A surface that mixes exposed aromatic rings with closely spaced acids and bases poses an awkward chemical problem. A binder has to cover the nonpolar parts while replacing the water around any charge it buries. The site in this case, on bacterial signal peptidase I, was such a surface, formed mostly by loops, and the binder was an antibody Fv.

Target sequence: MGLLIASIFDNFETYNVPSVSMADTIVIGDKVICDESAYDDSDPQRGDLVVFFSPSDKTTKYIKRCVAIGGDVVQLAGKKLFVNGQEVLLPPTGLHRDPDVDPRRDDFGPYQVPAGSYFMLGDNRDDSYDSRYFGPVDRRLIIGKAVRVWFNFKLGRIGVPLK

Starting design: VH: EVQLVESGGGLVQPGGSLRLSCAASGFDVLYDEIHWVRQAPGKGLEWVAGIKAVFGKKYYADSVKGRFTISADTSKNTAYLQMNSLRAEDTAVYYCARVDFEDTYGADYWGQGTLVTVSS VL: DIQMTQSPSSLSASVGDRVTITCRASQFINDKYLAWYQQKPGKAPKLLIYGANNLQSGVPSRFSGSGSGTDFTLTISSLQPEDFATYYCQQLRNYPFTFGQGTKVEIK

Computed backbone of the complex, before any changes:
Amino acid sequence: MGLLIASIFDNFETYNVPSVSMADTIVIGDKVICDESAYDDSDPQRGDLVVFFSPSDKTTKYIKRCVAIGGDVVQLAGKKLFVNGQEVLLPPTGLHRDPDVDPRRDDFGPYQVPAGSYFMLGDNRDDSYDSRYFGPVDRRLIIGKAVRVWFNFKLGRIGVPLK
Amino acid sequence: EVQLVESGGGLVQPGGSLRLSCAASGFDVLYDEIHWVRQAPGKGLEWVAGIKAVFGKKYYADSVKGRFTISADTSKNTAYLQMNSLRAEDTAVYYCARVDFEDTYGADYWGQGTLVTVSS
Amino acid sequence: DIQMTQSPSSLSASVGDRVTITCRASQFINDKYLAWYQQKPGKAPKLLIYGANNLQSGVPSRFSGSGSGTDFTLTISSLQPEDFATYYCQQLRNYPFTFGQGTKVEIK
Repeated sequence: MGLLIASIFDNFETYNVPSVSMADTIVIGDKVICDESAYDDSDPQRGDLVVFFSPSDKTTKYIKRCVAIGGDVVQLAGKKLFVNGQEVLLPPTGLHRDPDVDPRRDDFGPYQVPAGSYFMLGDNRDDSYDSRYFGPVDRRLIIGKAVRVWFNFKLGRIGVPLK
Repeated sequence: EVQLVESGGGLVQPGGSLRLSCAASGFDVLYDEIHWVRQAPGKGLEWVAGIKAVFGKKYYADSVKGRFTISADTSKNTAYLQMNSLRAEDTAVYYCARVDFEDTYGADYWGQGTLVTVSS
Repeated sequence: DIQMTQSPSSLSASVGDRVTITCRASQFINDKYLAWYQQKPGKAPKLLIYGANNLQSGVPSRFSGSGSGTDFTLTISSLQPEDFATYYCQQLRNYPFTFGQGTKVEIK
């Protein structure tokens, strides 16, 4: 059996996905496995799917993609993401469902990420409440790394690896 | 419970200065936008200024640019509107409001307002 | 700047009447950036409708919003005594976040 049973392992936790902000990487109804030990001896890297507490209320949990780390300069221009002046395809396909270019959502920065902080974006760029709004996520708010879809019976998504 | 309380209004002469305060509770001014909206006697609502403190972003209506400065002190959970070079047309009730860009995309909580009167 | 033009500027109506207020934006706004407020004399504005057609918590179902793009409507299906107030639309698409000039709803 190649599936990870998260409730059996101390450092793994499962999370239900209630929003579209990470579509189509993670969709509503997915039960996602988080490795809460992933960052015990290392820090989040660009491209990681990260579970963290909301900076604003410190109780709501989000799953977003880390697109920039401390010292990086982030810019969005016409929905295109730039990190340190280079266009970045995270997620690789770039999901932009709304043809409107909204200056508050689709243009951002340039902004230098503070040391010890991370800039989080939803993969569904046009429908995500993320670091464009609540700012960088301090290292202390990070819970773990989302690594796999455990299951989503309605959609037949079982054991889907996350990247 | 989200609350906003304005203070610092009063009577001031033209060319004078005044600082309004917006004390917030139930949310963190660092992460939510605070906007100032004014209403002259018998008139409609006019957006004046907004701050997104986490990014240091400040925005002003053209009618107040160069004269008004919005700021926030996150340690006191309070936003401020420094009003300089006041004119008679600045006479209004000044409201602060929280603007939510997560769910409602609107000003979902407002203070009671503070009256600023600019007259000789 | 995006100008918001309300119509009418005032109206008189009786309890039980259907009331319609319109708001026109000078350029396209996504409906999520359109809000409606109610203001009674001496009070702060109160959010009624967000995202053009969503009722804020605690707002009676006789209030509804509709429209998209540049043309938006607030409807009160059966006017009640507590609904005599001034109503404002606001766009939150881009700075400055402009309001309509207001529509005063008065007792006939």

Residues are numbered sequentially along each chain, without an antibody numbering scheme. All structures were predicted, and every effect described reflects a computed assessment of the modelled interface, not a measurement.

At the outset, the heavy chain covered a mostly nonpolar region that included target P55, F108, Y111, Y133 and F134. The light chain faced the acidic stretch of target D98, D100 and D102, and both chains met target R104. Each trial introduced two mutations into the template, the best design up to that point.

## Trial 1: Heavy-chain 31 and light-chain 97

Heavy-chain Y31->W / light-chain F97->Q was predicted to destabilize the complex severely. In CDR-H1, tryptophan lay against target P55, S56 and F134, as tyrosine had. In CDR-L3, glutamine only grazed target R104, where phenylalanine had rested. Other light-chain contacts with that arginine appeared, while heavy-chain F55 lost target Y133. These modest changes did not readily explain so large a penalty, and the starting design remained the template.

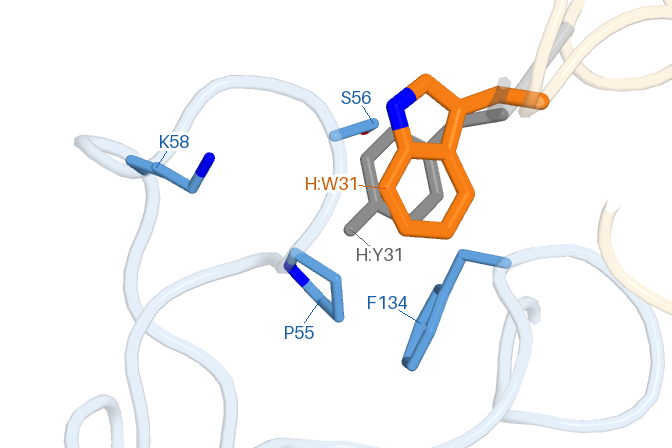
Heavy-chain Y31->W beside target P55, S56, K58 and F134, with the old side chain gray, the new one orange and target residues blue. In every panel, a dashed line is a polar contact in that particular model; some don't hold up in repeat predictions, and the text doesn't count them.

## Trial 2: Heavy-chain 31 and light-chain 30

Heavy-chain Y31->E / light-chain N30->A ranked far lower and gave no reliable binding geometry. Light-chain N30, in CDR-L1, had only brushed target D98 and D100, whereas the tyrosine had covered target P55, S56 and F134. Placing a carboxylate against proline and phenylalanine was plausibly the costlier change, since neither could replace its lost water.

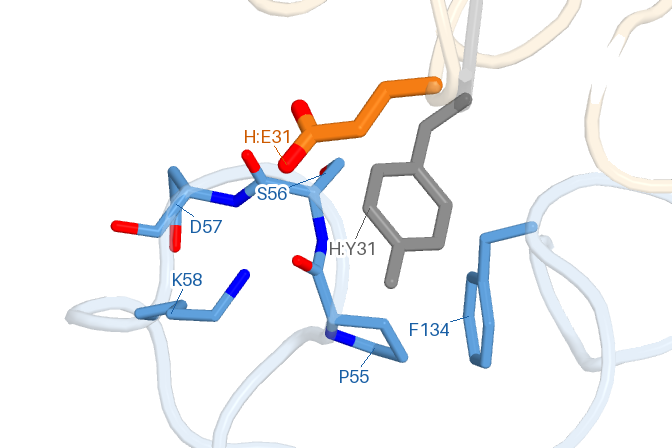
Heavy-chain Y31->E, overlaid on the earlier pose, near target P55, S56, D57 and F134.

## Trial 3: Light-chain 33 and 97

Light-chain Y33->I / F97->L was computed to be highly unfavorable. In the template, light-chain Y33 had touched and hydrogen-bonded to target D102, and light-chain F97 had adjoined target R104. Aliphatic side chains could supply neither a hydroxyl for the acid nor an aromatic face for the arginine. The variant could not be placed with confidence, so the cause remained uncertain.

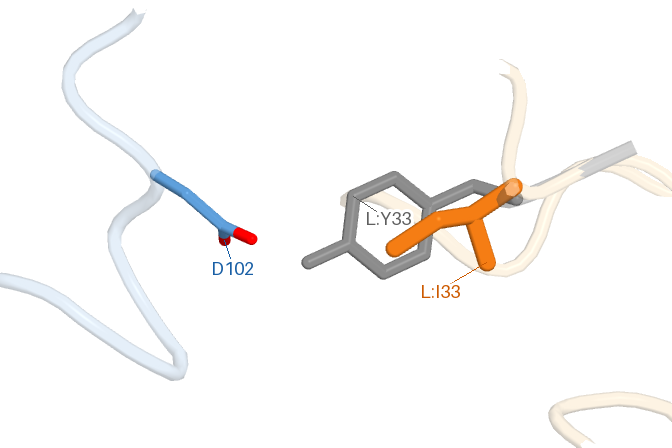
Light-chain Y33->I, overlaid on the earlier pose, beside target D102.

## Trial 4: Heavy-chain 55 and light-chain 30

Heavy-chain F55->L / light-chain N30->D was predicted to weaken binding greatly. The CDR-H2 phenylalanine had spanned target F108, Y111, R132, Y133 and G135, but leucine no longer reached the arginine or Y133. The new aspartate sat near target D98, acid against acid. The binder shifted and lost contacts in both chains, as might follow from poorer filling combined with repulsion.

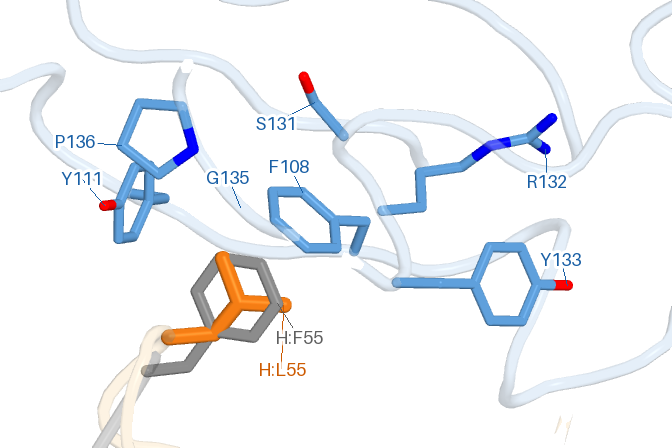
Heavy-chain F55->L among target F108, Y111, R132, Y133 and G135.

## Trial 5: Heavy-chain 55 and 101

The heavy-chain F55->E / F101->Y variant was expected to be a much weaker binder. Its position on the target was unresolved. Heavy-chain F101, in CDR-H3, had touched target R104 and Y133, and the mutation there added only a hydroxyl. Glutamate at heavy-chain 55 seemed the likelier liability, because it offered a charge to a largely aromatic patch.

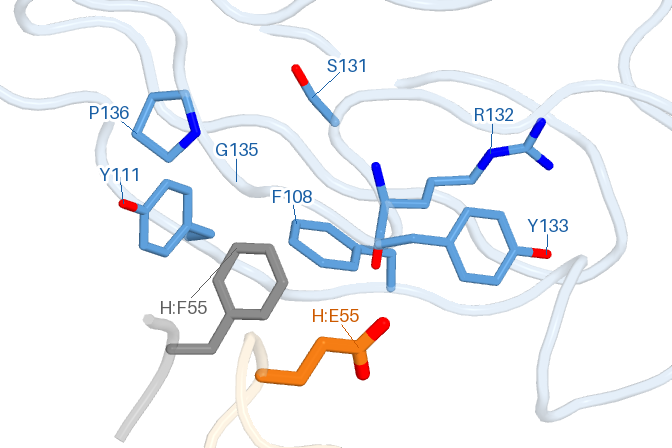
Heavy-chain F55->E with target F108, Y111, R132 and Y133.

## Trial 6: Heavy-chain 101 and light-chain 30

Heavy-chain F101->L / light-chain N30->R was predicted to stabilize the complex. Where asparagine had scarcely reached target D98 and D100, arginine formed salt bridges with both. Leucine kept contact with target R104 but gave up Y133. Light-chain Y95 also left target R104, while the backbone of light-chain L92 gained a hydrogen bond to it.

A long cationic side chain bridging neighboring acids offered the simplest explanation, although the two mutations were not separated. Both were carried forward in the new template.

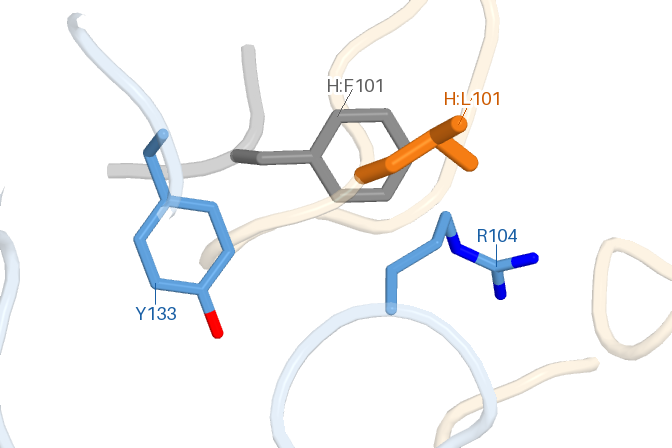
Heavy-chain F101->L beside target R104 and Y133.

## Trial 7: Heavy-chain 55 and light-chain 30

With heavy-chain F55->N / light-chain R30->N, the design ranked far below the template. No dependable model of the complex emerged. The light-chain reversion removed the charge that had paired with target D98 and D100, and a small amide replaced the ring that had covered target F108 and Y111. Both regions of the interface probably suffered.

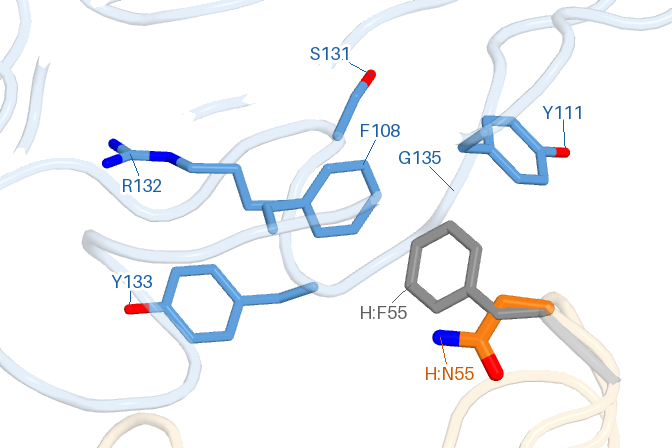
Heavy-chain F55->N, overlaid on the earlier pose, near target F108, Y111, R132 and Y133.

## Trial 8: Light-chain 33 and 93

Light-chain Y33->P / R93->Y was computed to be unfavorable. Light-chain Y33 had hydrogen-bonded to target D100 and D102, whereas proline made no lasting contact. In CDR-L3, the new tyrosine preserved the arginine's contact with target P103 and its hydrogen bond to the V101 backbone, but lost a backbone hydrogen bond to target R104. Light-chain R30 traded its salt bridge with target D100 for one with D102. The acidic stretch was apparently left with too few partners.

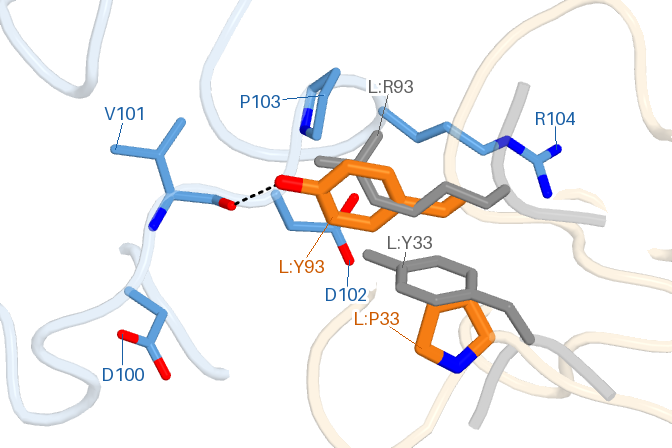
Light-chain R93->Y / Y33->P along target D100, V101, D102, P103 and R104.

## Trial 9: Heavy-chain 102 and light-chain 97

Heavy-chain E102->D / light-chain F97->I left predicted binding essentially unchanged. The shorter CDR-H3 acid still met target Y129, though no longer Y133. Isoleucine skimmed target R104, as phenylalanine did in this template, and light-chain Y95 regained its hold on that arginine. A ring at light-chain 97 therefore seemed dispensable in this setting. Neither mutation was retained.

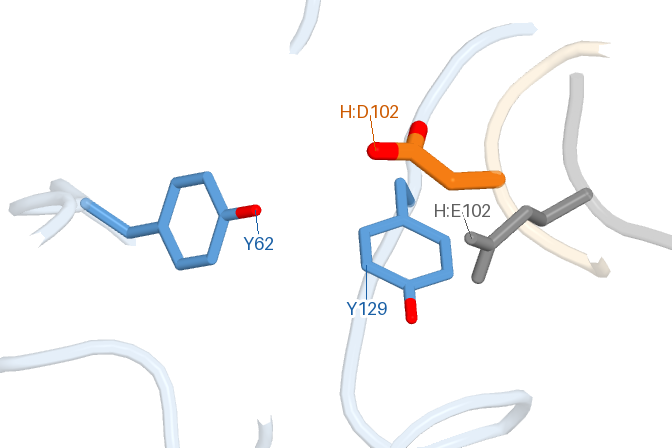
Heavy-chain E102->D near target Y62 and Y129, with the earlier binder overlaid on the new pose.

## Trial 10: Heavy-chain 57 and 101

Heavy-chain K57->Q / L101->I was predicted to strengthen binding. Neither lysine nor glutamine at this CDR-H2 position engaged the target consistently. Isoleucine lay against target Y133, whereas leucine had contacted R104, and heavy-chain Y105 now covered the arginine. Heavy-chain F55 recovered target Y133 and light-chain F28 met target D100, although heavy-chain K52 lost a hydrogen bond to the target backbone.

The gain may have come from this broader packing, but an indirect effect of removing the lysine's charge could not be excluded. The variant became the template.

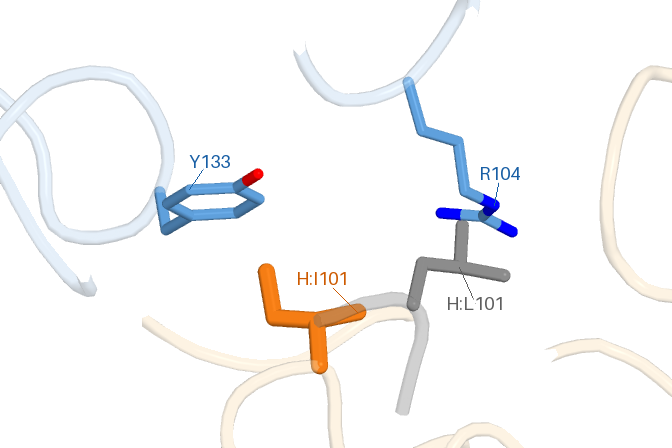
Heavy-chain L101->I beside target R104 and Y133.

## Trial 11: Heavy-chain 31 and 102

The heavy-chain Y31->R / E102->S variant was expected to be a weaker binder. Tyrosine had covered target P55, S56 and F134 and hydrogen-bonded to the P55 backbone. Arginine packed only against the proline and bonded to the target F134 backbone instead. Since serine preserved the glutamate's contact with target Y129, reduced coverage at heavy-chain 31 was the more evident explanation.

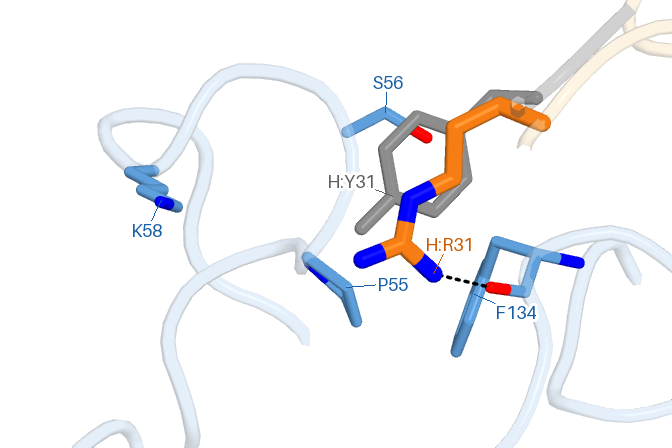
Heavy-chain Y31->R beside target P55, S56, K58 and F134.

## Trial 12: Heavy-chain 33 and light-chain 94

Heavy-chain E33->D / light-chain N94->L was predicted to destabilize the complex. The CDR-H1 glutamate had formed a salt bridge with target R104, which aspartate, one methylene shorter, did not maintain. Heavy-chain Y105 also lost that arginine, and heavy-chain I101 lost target Y133. In CDR-L3, leucine touched target P103 just as asparagine had. The result suggested that reach mattered as well as charge.

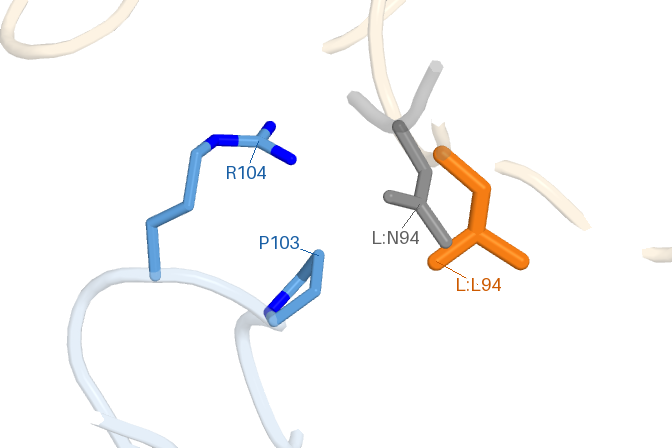
Light-chain N94->L near target P103 and R104.

## Trial 13: Heavy-chain 55 and light-chain 30

Heavy-chain F55->W / light-chain R30->A ranked lower than the template. Tryptophan reproduced the phenylalanine's contacts. Alanine, however, forfeited the salt bridges that arginine made in this template with target D98, D100 and D102. Light-chain K32 paired with target D102 but also approached the like-charged R105. The lost ion pairs probably accounted for the decline, though a cost from the larger ring remained possible.

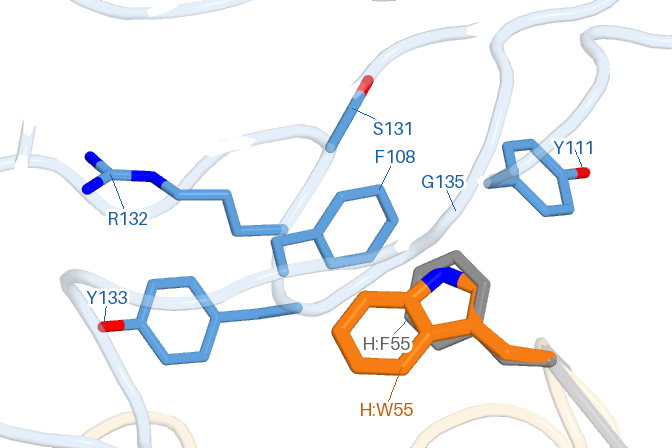
Heavy-chain F55->W among target F108, Y111, R132, Y133 and G135.

## Trial 14: Heavy-chain 105 and light-chain 94

Heavy-chain Y105->I / light-chain N94->L was computed to be unfavorable. The CDR-H3 tyrosine had rested against target R104, and isoleucine found no steady partner. Leucine again kept the contact with target P103. Uncovering the arginine may have been costly, but because trial 12 also contained light-chain N94->L, that mutation could have contributed to both losses.

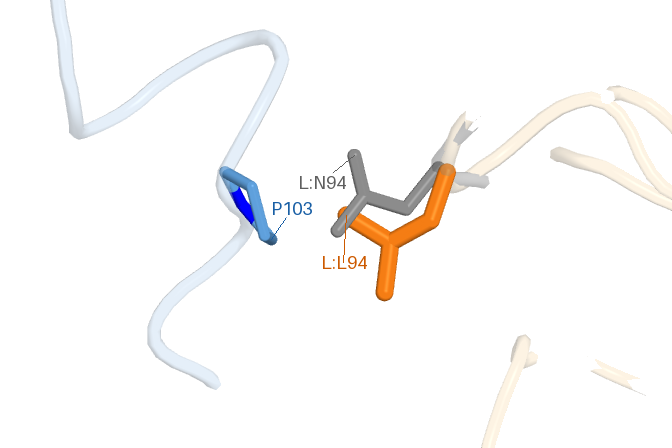
Light-chain N94->L beside target P103.

## Trial 15: Heavy-chain 55 and light-chain 28

A large loss of binding strength was predicted for heavy-chain F55->Q / light-chain F28->E. Glutamine touched target F108 and hydrogen-bonded to the R132 backbone, but abandoned Y111, Y133 and G135. In CDR-L1, phenylalanine had lain against target D100, and glutamate made no persistent contact. A hydrogen bond seemed a poor substitute for broad aromatic packing, and an acid was probably ill suited to the target's aspartates.

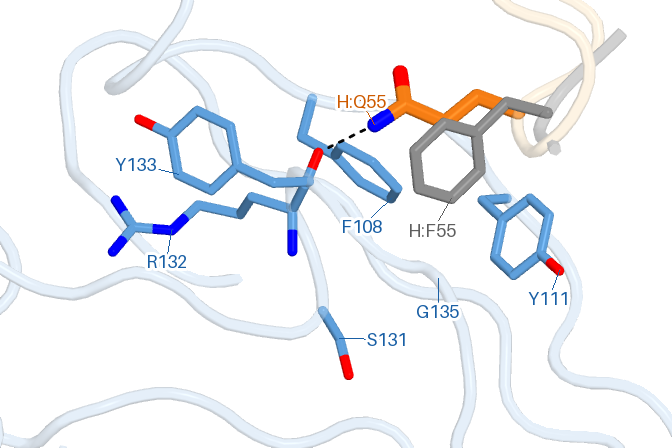
Heavy-chain F55->Q among target F108, Y111, R132, Y133 and G135.

## Trial 16: Heavy-chain 31 and light-chain 92

Heavy-chain Y31->L / light-chain L92->R ranked far lower. At heavy-chain 31, leucine retained only target S56, losing P55 and F134. In CDR-L3, a backbone hydrogen bond to target R104 gave way to a close approach between two arginines, and light-chain R30 lost its salt bridge with target D100. Added positive charge apparently helped only where it faced the acids.

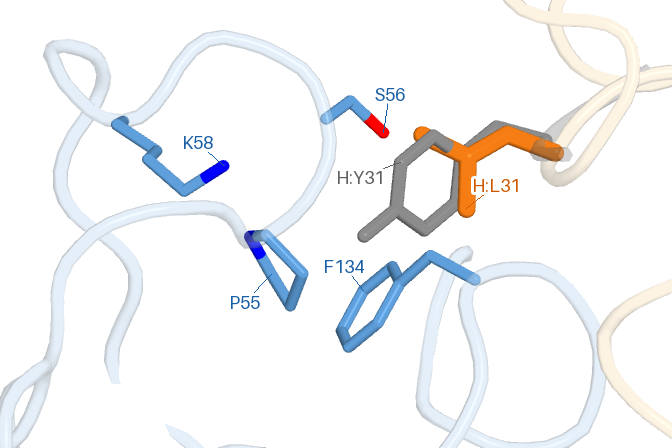
Heavy-chain Y31->L beside target P55, S56 and F134.

## Trial 17: Heavy-chain 52 and 101

Heavy-chain K52->L / I101->L ranked about level with the template. The CDR-H2 lysine had only grazed target R132, and its replacement only grazed Y133. At heavy-chain 101, leucine met target Y133 as isoleucine had. Heavy-chain E102 gained a hydrogen bond to target Y62, while heavy-chain Y105 lost target R104. Either aliphatic isomer thus seemed workable, which argued against crediting isoleucine alone in trial 10. The template was kept.

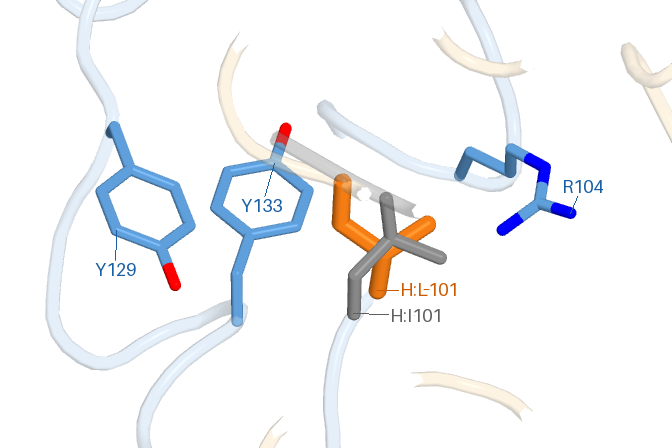
Heavy-chain I101->L near target R104, Y129 and Y133.

## The resulting design

The best design came from trial 10 and differed from the start by heavy-chain K57->Q / F101->I and light-chain N30->R. It ranked far higher than the starting antibody, and its interface was predicted with confidence.

Final design: VH: EVQLVESGGGLVQPGGSLRLSCAASGFDVLYDEIHWVRQAPGKGLEWVAGIKAVFGQKYYADSVKGRFTISADTSKNTAYLQMNSLRAEDTAVYYCARVDIEDTYGADYWGQGTLVTVSS VL: DIQMTQSPSSLSASVGDRVTITCRASQFIRDKYLAWYQQKPGKAPKLLIYGANNLQSGVPSRFSGSGSGTDFTLTISSLQPEDFATYYCQQLRNYPFTFGQGTKVEIK

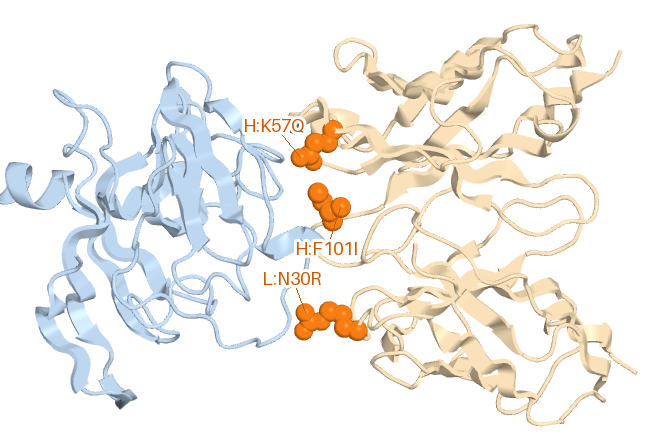
The final complex, with the target pale blue, the binder pale orange and side chains that differ from the start as orange spheres.

Although paired mutations left individual contributions uncertain, the predictions favored aromatic cover for the target's nonpolar region. This meant phenylalanine at heavy-chain 55, against target F108, Y111 and Y133, and tyrosine at heavy-chain 31, against target P55 and F134. Isoleucine or leucine sufficed at heavy-chain 101.

For the target's acidic stretch, they favored long cations and hydrogen-bond donors: arginine at light-chain 30 and 93, and tyrosine at light-chain 33. Target R104 was best served by a full-length glutamate at heavy-chain 33 and the backbone of light-chain 92, with possible help from heavy-chain Y105. Heavy-chain 52 and 102 and light-chain 97 appeared more tolerant.

The changes to avoid, by these predictions, were smaller or charged replacements at heavy-chain 31 and 55, acids facing target D98 and D100, and a positive charge beside target R104.